# Changes to a minibinder against a LuxR family transcriptional regulator

The target was a LuxR family transcriptional regulator, and the chain used here may represent a single domain of it.

Target sequence: MINIILADDHNIIRTSLKALIEKHEGIKVVAEVSDGSAVLELLEKGLKADIILSDILMPQLDGISLTSQIKARGYETKVVVLSILDDEKYASNAFVSGAFAYLSKDIEEDELLFCLQHVMKGKRYLSSNLCISILERFNTQLNMLAQKSSNKINFTEREINVLTLISEGLTNQEIADKLYLSRRTVESQREALISKTGTKNSASLVRFAMINGYVL

Starting sequence of the 90-residue minibinder: SDGVGTPAERKADFEKLIKVFARVYRLIHRLKHGKPGLAYNISQLEDNLAALKELYARANKKNKKETLALIRQAEAQLKISRKQLKKDNN

Structure prediction before any mutation:
């Protein structure tokens, strides 16, 4: 018998969830509340529950804050978060706070049952559609980073040598001596690098080169 | 009141109410937190709010109260969001 506290501030949604999960003889809703503070009060009064099935967006104490309080107070009751949102930030915050699962509110009955049984074994769960949505956004971020890096400026071997010596703090004369160039030539190459990179001065040039991985 | 219609019609109305209620709630949250697609989300909230109002008229006493509260939230959010859209177009 899995004993569940339902916490959701929308009676219409909470009634639907209760009907869904109580179709199964091994599961019982032992309390229904509309905010996170009410969950804590029930546990303080000695209510025994295996799982708290909690919405994120609740008045008084939201589902992520509730999850943190359950962990901080040392209760063994496991929190399963329900969300209308597929925002990875909310899922990440829920798990960091100690949640055992993060589910979409439109989850299918068989997946919800699997999640509850999985959590009773001490395992964590993220609903299938949320996993796919998060992966898709992650892939979009990787593509943006790849596109950004493909816009790298092409420097010649000489340009990299000059950039490196500038980043090491050498003067124009010291660079000239090392590269067998005149001081005036080094000054010209420094100015050309500043122009080519769209930076304002040698300090900005060095910073640009370091941030974008052209020098160490 | 148990709501309008036969028991079968009331069950079907309740199943629709759950879906539309959840959509309206989601759209309010998206608009409140500035999610992408301001004009699209406004249009979607307007359409679903119209549907929610029809379901409100047919709902039982218990569901009427909660549905009305969400309708009021949606109307308030639309006022804010339409003002923001007007600023964005200027």
């Amino acid at each position: 018998m899995i004993n569940i506290i339902l916490a959701d501030d929308h009676n219409i949604i909470r009634t639907s969830l209760k009907a869904l999960i109580e179709k199964h003889e091994g599961i019982k809703v032992v309390a229904e509340v509309s905010d996170g503070s009410a969950v804590l009060e029930l546990l303080e009064k000695g209510l025994k529950a295996d799982i708290i099935l909690s919405d994120i967006l609740m008045p008084q104490l939201d589902g992520i804050s509730l999850t943190s309080q359950i962990k901080a107070r040392g209760y063994e009751t496991k929190v399963v978060v329900l969300s209308i949102l597929d925002d990875e930030k909310y899922a990440s915050n829920a798990f960091v706070s100690g949640a055992f699962a993060y589910l979409s509110k439109d989850i299918e009955e068989d997946e919800l049952l699997f999640c509850l049984q999985h959590v009773m074994k001490g395992k964590r769960y993220l609903s299938s559609n949320l996993c796919i949505s998060i992966l898709e956004r992650f892939n979009t971020q990787l593509n943006m980073l790849a596109q950004k890096s493909s816009n790298k400026i092409n420097f010649t071997e000489r340009e990299i040598n000059v950039l490196t010596l500038i980043s090491e703090g050498l003067t124009n004369q010291e660079i000239a001596d090392k590269l067998y160039l005149s001081r005036r030539t080094v000054e010209s190459q420094r100015e050309a690098l500043i122009s080519k990179t769209g930076t304002k001065n040698s300090a900005s040039l060095v910073r640009f080169a370091m941030i974008n991985g052209y020098v160490l | 009141s148990d709501g309008v219609g036969t028991p079968a019609e009331r069950k079907a109305d309740f199943e629709k109410l759950i879906k539309v209620f959840a959509r309206v709630y989601r759209l309010i949250h998206r608009l409140k937190h500035g999610k992408p697609g301001l004009a699209y989300n406004i249009s979607q909230l307007e359409d679903n709010l119209a549907a929610l109002k029809e379901l409100y008229a047919r709902a039982n006493k218990k569901n009427k109260k909660e549905t009305l509260a969400l309708i009021r939230q949606a109307e308030a959010q639309l006022k804010i969001s339409r003002k923001q859209l007007k600023k964005d177009n200027n």

The site on the target combined a helix carrying Asn11, Ile12, Ile13, Thr15 and Ser16 with neighboring loops carrying His10, Ile84 to Asp87, Lys105 and Asp106. The binder faced it mainly with helices 1 and 3. All structures and binding effects described here were computed and would need confirming by experiment.

Each mutant was made from, and compared with, the best design up to that point, called the template.

## p.Lys62Thr + p.Glu66Ser

On binder helix 3, Lys62 only grazed target Asn11, while Glu66 lay against target His10, Asn11 and Ile12 and hydrogen-bonded to the backbone of the latter two. The mutant showed a loss of predicted affinity. It could not be placed reliably on the target. Serine was probably too short to keep the backbone bonds, although the two changes were not tested separately.

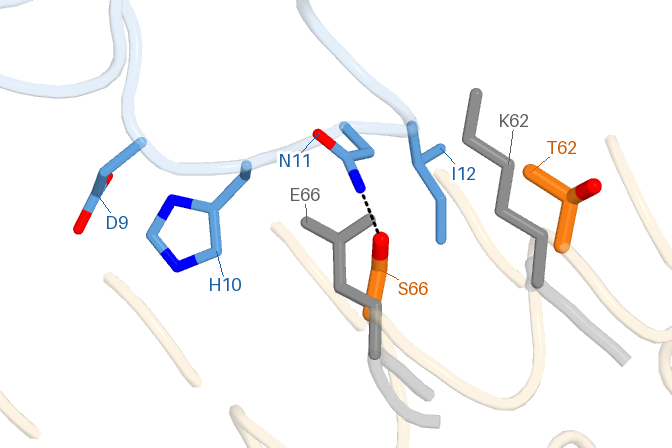
Close-up of p.Glu66Ser + p.Lys62Thr, with old side chains in gray, new ones in orange and target Asp9, His10, Asn11 and Ile12 in blue. Each close-up shows one of several predicted models, with close polar atoms joined by dashes; the text counts only contacts that most of the models share.

## p.Phe21Gln + p.Tyr25Thr

On binder helix 1, Phe21 covered target His10, Ile12 and Ile13. Binder Tyr25 touched target His10, Leu57 and Ile84 and hydrogen-bonded to the Leu57 backbone. The predicted effect of replacing both was a reduction in binding. No dependable binding geometry emerged, plausibly because the smaller polar residues left too much nonpolar surface uncovered.

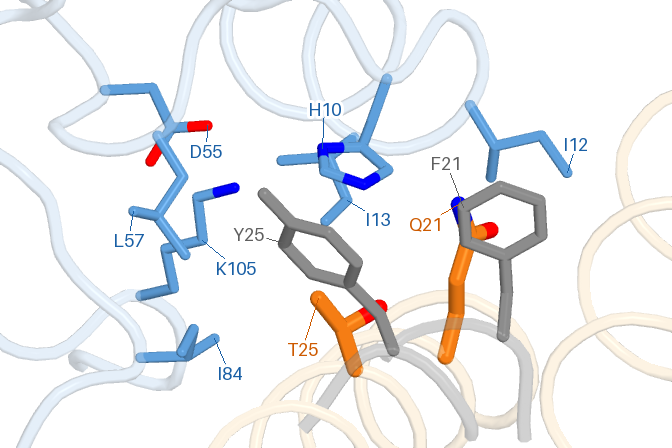
The p.Tyr25Thr + p.Phe21Gln changes beside target His10, Ile12, Ile13, Leu57 and Ile84.

## p.Phe14Val

Binder Phe14, earlier in helix 1, made only marginal contact with target Ile12. The valine mutant was predicted to engage the target far more strongly than the template did, and it became the new template.

The binder shifted, and Val14 settled against target Ser16. Binder Lys11 gained a salt bridge to target Glu109, and binder Glu15 reached target Leu20, though it also approached the like charge of Glu109. Some packing against target His10 and Leu57 was lost. The benefit probably came from the repositioning as a whole more than from valine's own contact.

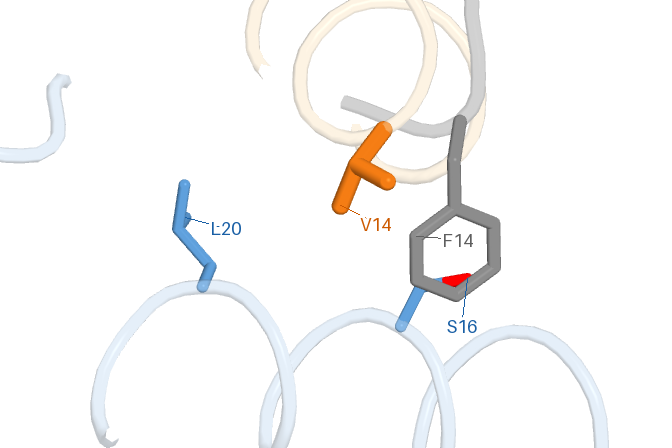
The p.Phe14Val change near target Ser16 and Leu20, with the old binder laid onto the new pose.

## p.Tyr25Gln

In the shifted template, binder Tyr25 rested on target His10, Ile13 and Ile84. Against that template, the glutamine mutant lost on predicted affinity. Gln25 kept the Ile84 contact and hydrogen-bonded to His10. However, binder Arg26 lost its hydrogen bond to the target Ile84 backbone and binder Lys11 lost its salt bridge, which may have outweighed the new bond in this setting.

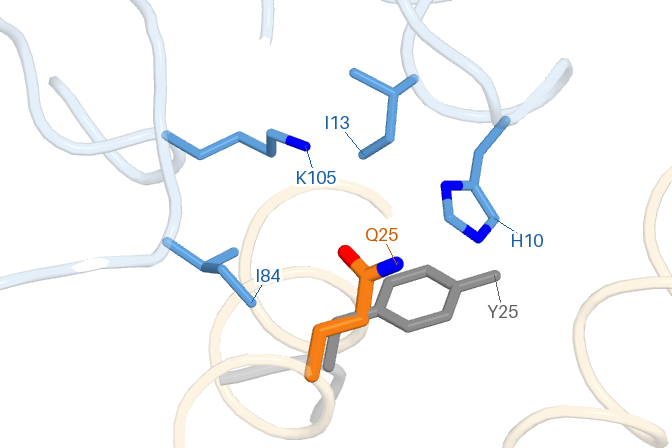
The p.Tyr25Gln change among target His10, Ile13, Ile84 and Lys105.

## p.Tyr25Asn

The same binder tyrosine, against target His10, Ile13 and Ile84, was next exchanged for a shorter amide. When asparagine was introduced, modelled binding was greatly weakened. Asn25 touched only Ile84, and binder Arg26 lost hydrogen bonds to target Ile84 and Ser104. Binder Lys11 again lost its salt bridge, though Glu15 gained one with target Lys23. One methylene shorter than glutamine, asparagine apparently gave up the ring's packing without reaching His10 in return.

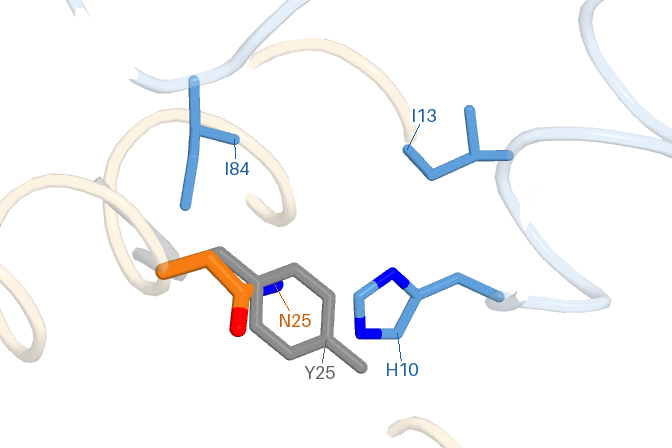
The p.Tyr25Asn change with target His10, Ile13 and Ile84.

## p.Lys19Arg + p.His29Phe

Binder Lys19 touched target Asp106 and formed a salt bridge with Glu108, while binder His29, farther along helix 1, leaned on target Leu85. The result was a drop in predicted affinity. Phe29 spread across target Leu57, Ile84 and Leu85, but Arg19 kept only the Asp106 contact. The missing salt bridge may have cost more than the added hydrophobic packing returned.

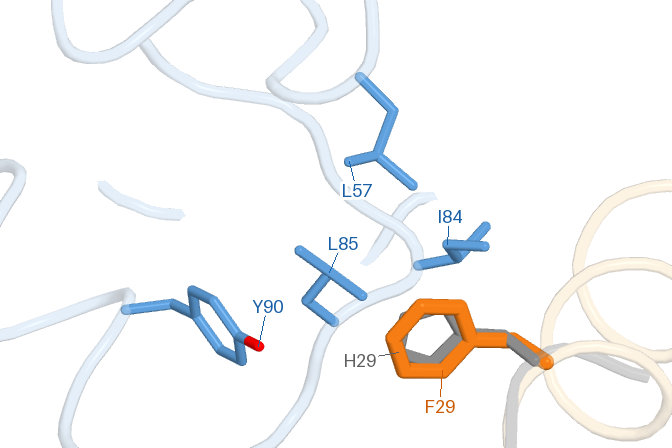
The p.His29Phe change facing target Leu57, Ile84, Leu85 and Tyr90.

## p.Phe21Leu + p.Ala22Ile

Binder Phe21 lay over target Ile12 and Ile13, and its neighbor Ala22 met target Lys105. Judged against the template, the computed effect on binding was about neutral, and the pair was not kept. Leu21 reached only Ile12, while Ile22 stayed on Lys105. Binder His29 picked up target Tyr90, but contacts from binder Lys11, Val14 and Glu15 disappeared. Gains and losses may have cancelled.

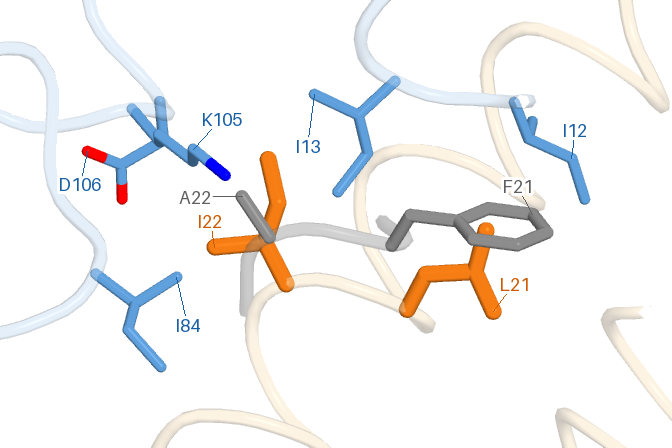
The p.Ala22Ile + p.Phe21Leu changes near target Ile12, Ile13, Ile84, Lys105 and Asp106.

## p.Pro7Leu + p.Phe21Met

Binder Pro7, near the start of helix 1, just brushed target Lys23, and binder Phe21 covered target Ile12 and Ile13. This mutant was predicted to hold the target less strongly than the template did. Leu7 found no lasting contact, and Met21 touched both isoleucines. The contacts did not explain the loss, though a flexible chain may cover this patch less well than a flat ring.

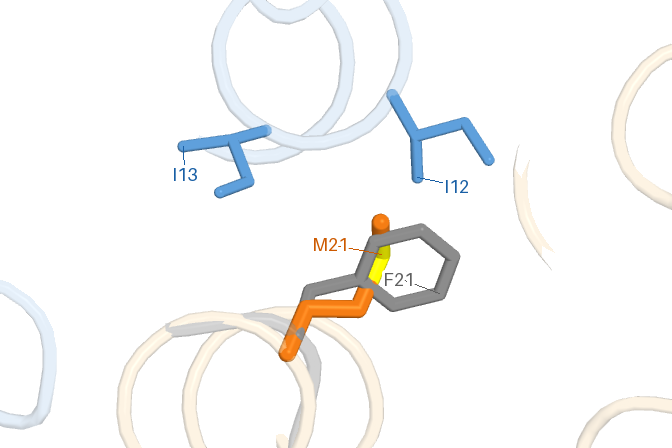
The p.Phe21Met change over target Ile12 and Ile13.

## p.Ile18Val + p.Ala22Ile

Binder Ile18 sat against target Ser16, Leu17 and Leu20, and binder Ala22, one helical turn away, touched target Lys105. The mutant won on predicted affinity and became the template, carrying both changes alongside Val14.

Val18 kept only Ser16, while Ile22 spanned target Ile13 and Lys105. Binder Phe21 and Glu66 regained target His10, and binder His29 reached target Ile84, as contacts from binder Lys11, Val14 and Glu15 fell away. Less bulk at one turn and more at the next probably seated the helix better over the center of the site, but neither change could be credited alone.

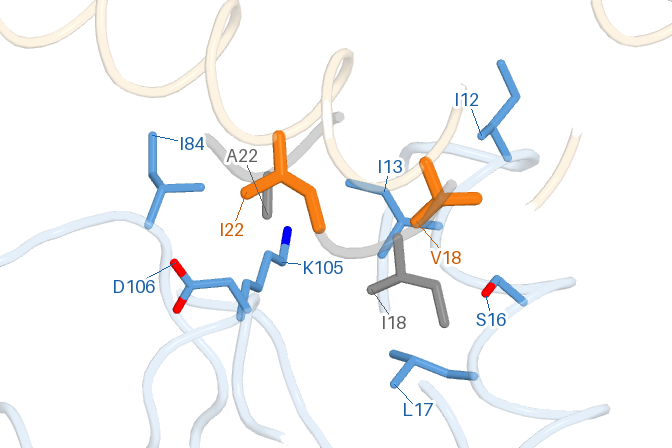
The p.Ile18Val + p.Ala22Ile changes beside target Ile13, Ser16, Leu17 and Lys105.

## p.Ile22Trp + p.His29Gly

Binder Ile22 now lay between target Ile13 and Lys105, and binder His29 against target Ile84 and Leu85. With tryptophan and glycine in their places, predicted binding was severely weakened. The complex had no trustworthy arrangement. Tryptophan may have overfilled the space, while glycine removed a side chain and tends to destabilize helices, so either could have been responsible.

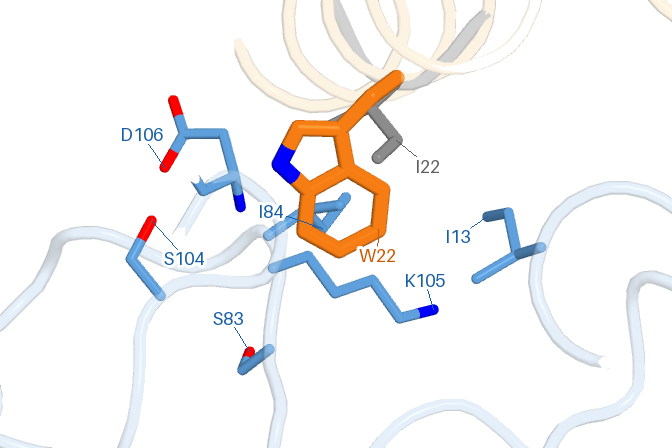
The p.Ile22Trp change near target Ile13, Ile84, Ser104 and Lys105, with the mutant laid onto the earlier design's pose.

## p.Lys35Leu + p.Asn63Ser

Lys35, in a binder loop, formed a salt bridge with target Asp87, and Asn63 on binder helix 3 touched target Ile12. The double change gave a loss in computed affinity. Ser63 still touched Ile12, whereas Leu35 had no stable partner. Removing the charge pair was the likelier cause, since leucine offers an aspartate little.

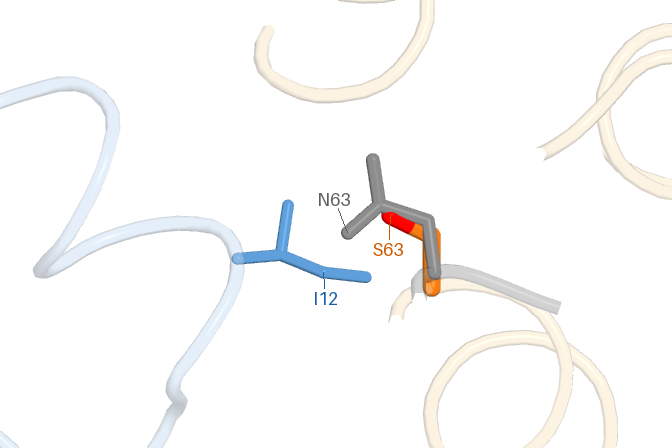
The p.Asn63Ser change next to target Ile12.

## p.His29Met

Binder His29, resting on target Ile84 and Leu85, was changed on its own. The expected effect on binding was roughly neutral, so histidine stayed. Met29 touched target Leu57 and Leu85, and binder Arg26 took up packing against Ile84. This nonpolar patch seemed to accept either side chain without rewarding the extra hydrophobicity.

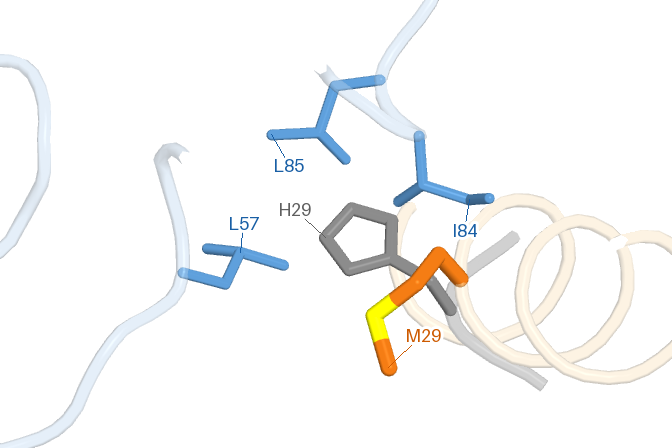
The p.His29Met change with target Leu57, Ile84 and Leu85.

## p.Val14Phe + p.Tyr25Gln

In this template, binder Val14 had no persistent target contact, and binder Tyr25 lay against target His10 and Ile84. The mutant engaged the target more strongly in the prediction, and both changes were carried forward.

The restored Phe14 covered target Ile12, Thr15 and Ser16. Gln25 hydrogen-bonded to His10 and still touched Ile84, although binder His29 lost its own Ile84 contact. Both incoming residues had fared worse in earlier comparisons, when the binder had Ile18 and Ala22. Val18 and Ile22 may have positioned the helix so that the ring could lie usefully on the target, but the share of each change remained unknown.

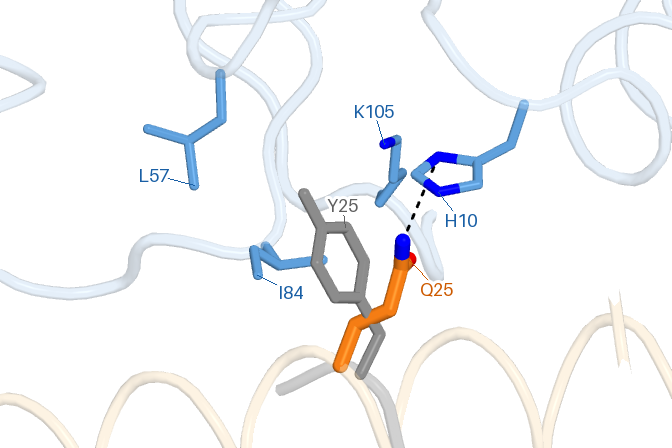
The p.Tyr25Gln change among target His10, Leu57, Ile84 and Lys105.

## p.Leu17Tyr + p.Phe21Tyr

Binder Leu17 and Phe21 both pressed on target Ile12, and Phe21 also met target His10. The double tyrosine mutant lost heavily to the template on predicted affinity. Tyr17 kept Ile12, while Tyr21 touched target His10, Ile12 and Ile13 and hydrogen-bonded to His10. These contacts did not account for the loss. Crowding, or the cost of burying hydroxyl groups on a nonpolar patch, may have contributed.

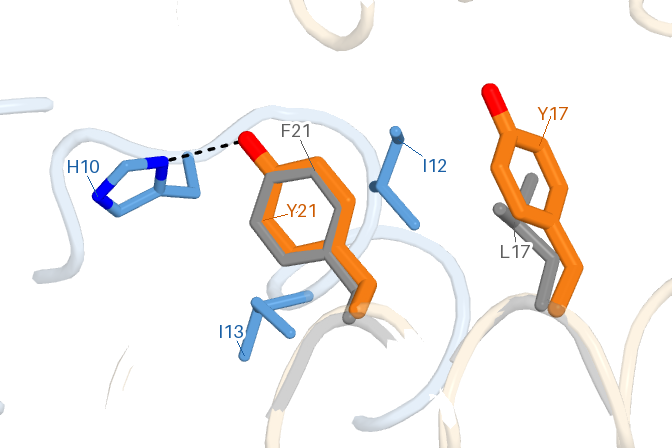
The p.Phe21Tyr + p.Leu17Tyr changes over target His10, Ile12 and Ile13.

## p.Lys62Tyr + p.Thr67Phe

On binder helix 3, Lys62 skimmed target Asn11 and Thr67 skimmed target Ile12. When aromatic residues were introduced at both positions, modelled binding was weakened. Tyr62 made no consistent contact. Phe67 reached Ile12, as did binder Val18, but binder Asn63 and Glu66 stopped packing against it. The new ring may have displaced useful neighbors.

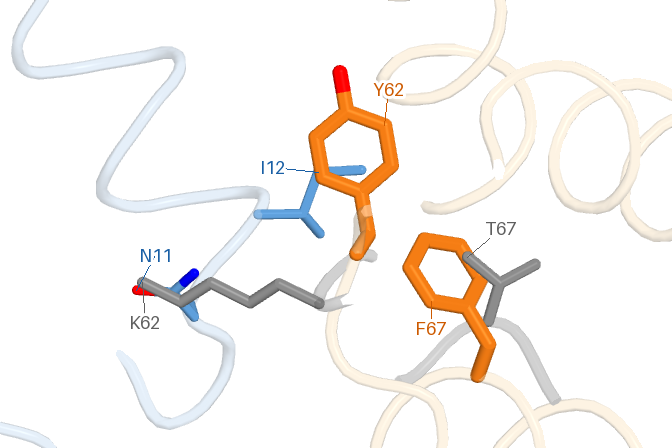
The p.Thr67Phe + p.Lys62Tyr changes beside target Asn11 and Ile12.

## p.Glu66Phe

Binder Glu66 still lay against target His10, Asn11 and Ile12, hydrogen-bonded to the backbone of Asn11 and Ile12. Phenylalanine brought a large loss of predicted affinity. Phe66 touched only Ile12, and the bond from binder Gln25 to His10 vanished too. Backbone NH groups are exposed at the start of a helix, so the carboxylate had probably capped the target helix, which a phenyl ring cannot do.

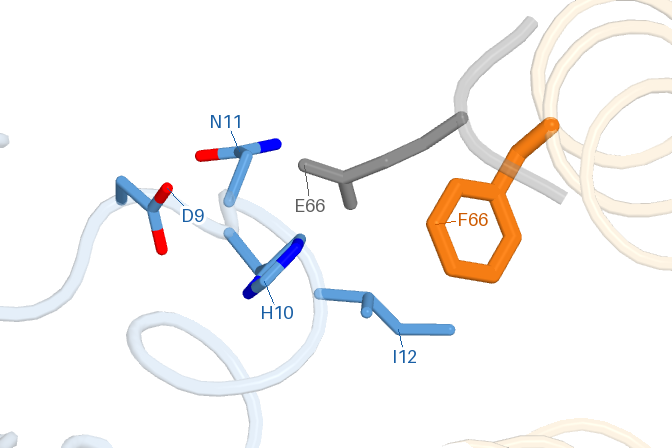
The p.Glu66Phe change facing target Asp9, His10, Asn11 and Ile12.

## p.Glu66Tyr

Binder Glu66, with its bonds to the backbone of target Asn11 and Ile12, was also exchanged for tyrosine. The computed effect was a steep reduction in binding. Tyr66 touched both residues without bonding to their backbone, and binder Leu17 lost target Ile12. A hydroxyl on a bulky ring seemed no substitute for the charge and geometry of a carboxylate.

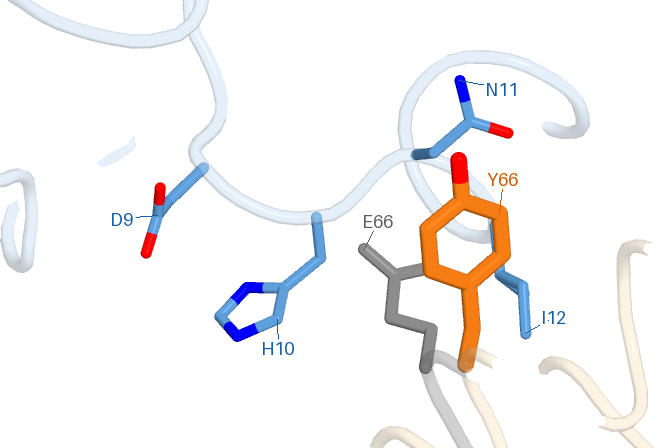
The p.Glu66Tyr change with target Asp9, His10, Asn11 and Ile12.

## p.Lys32Arg + p.Asn63Trp

Lys32 on binder helix 1 had no regular target partner, and binder Asn63 touched target Ile12. The mutant was predicted to engage the target about as strongly as the template, which was retained. Arg32 remained unengaged. Trp63 spread over target Asn11, Ile12 and Thr15, but binder Glu66 lost its packing against Ile12, perhaps offsetting the added surface.

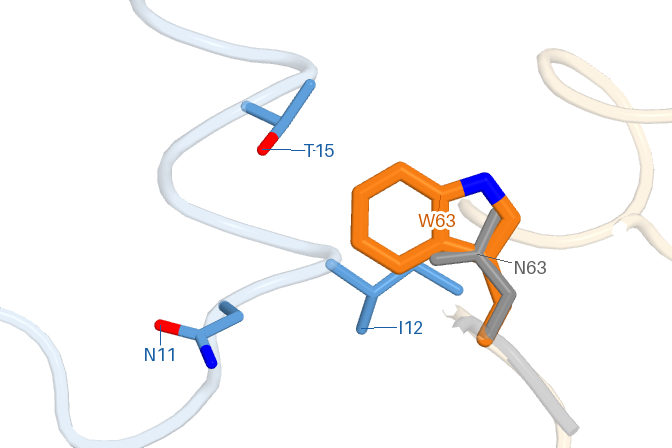
The p.Asn63Trp change near target Asn11, Ile12 and Thr15.

## The final design: p.Ile18Val + p.Ala22Ile + p.Tyr25Gln

The best design overall was the template produced by p.Val14Phe + p.Tyr25Gln. With position 14 back to phenylalanine, it differed from the start only at positions 18, 22 and 25. It was predicted to bind far better than the starting design, and its interface was modelled with confidence.

Final sequence: SDGVGTPAERKADFEKLVKVFIRVQRLIHRLKHGKPGLAYNISQLEDNLAALKELYARANKKNKKETLALIRQAEAQLKISRKQLKKDNN

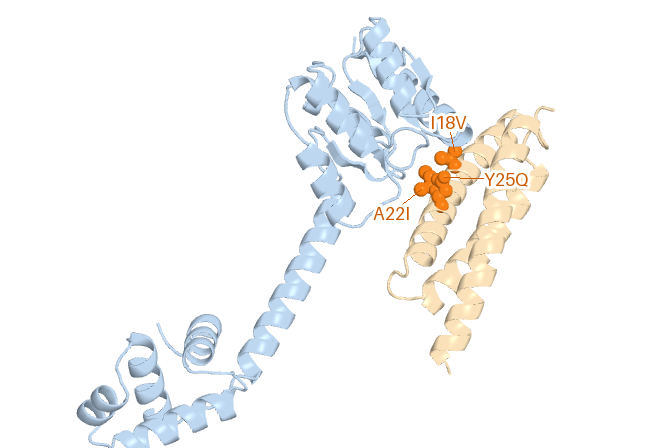
The whole final complex, with the target in pale blue, the binder in pale orange and side chains that differ from the start as orange spheres.

## What the predictions favored for this target

The clearest preference was for glutamate at binder position 66, hydrogen-bonded to the backbone of target Asn11 and Ile12. Along that target helix, the predictions favored nonpolar cover from binder Phe14, Leu17, Val18, Phe21 and Ile22, with a compact side chain at 18 paired with a larger branched one at 22. Binder position 25 needed enough length to reach target His10. The choice there between tyrosine and glutamine, like that between valine and phenylalanine at 14, appeared to depend on the surrounding residues.

At the target's acidic loops, the favored design paired binder Arg26 with Asp106, Arg30 with Asp86 and Lys35 with Asp87. Binder positions 29 and 63 tolerated some variation without a predicted gain.

The predictions argued most directly against aromatic residues at binder position 66 and asparagine at 25. From paired changes, they also disfavored tyrosines at 17 and 21, tryptophan at 22 with glycine at 29, and giving up the salt bridges of binder Lys19 or Lys35. Overall, they favored a close fit that preserved the polar anchors over bulk that merely touched more of the target.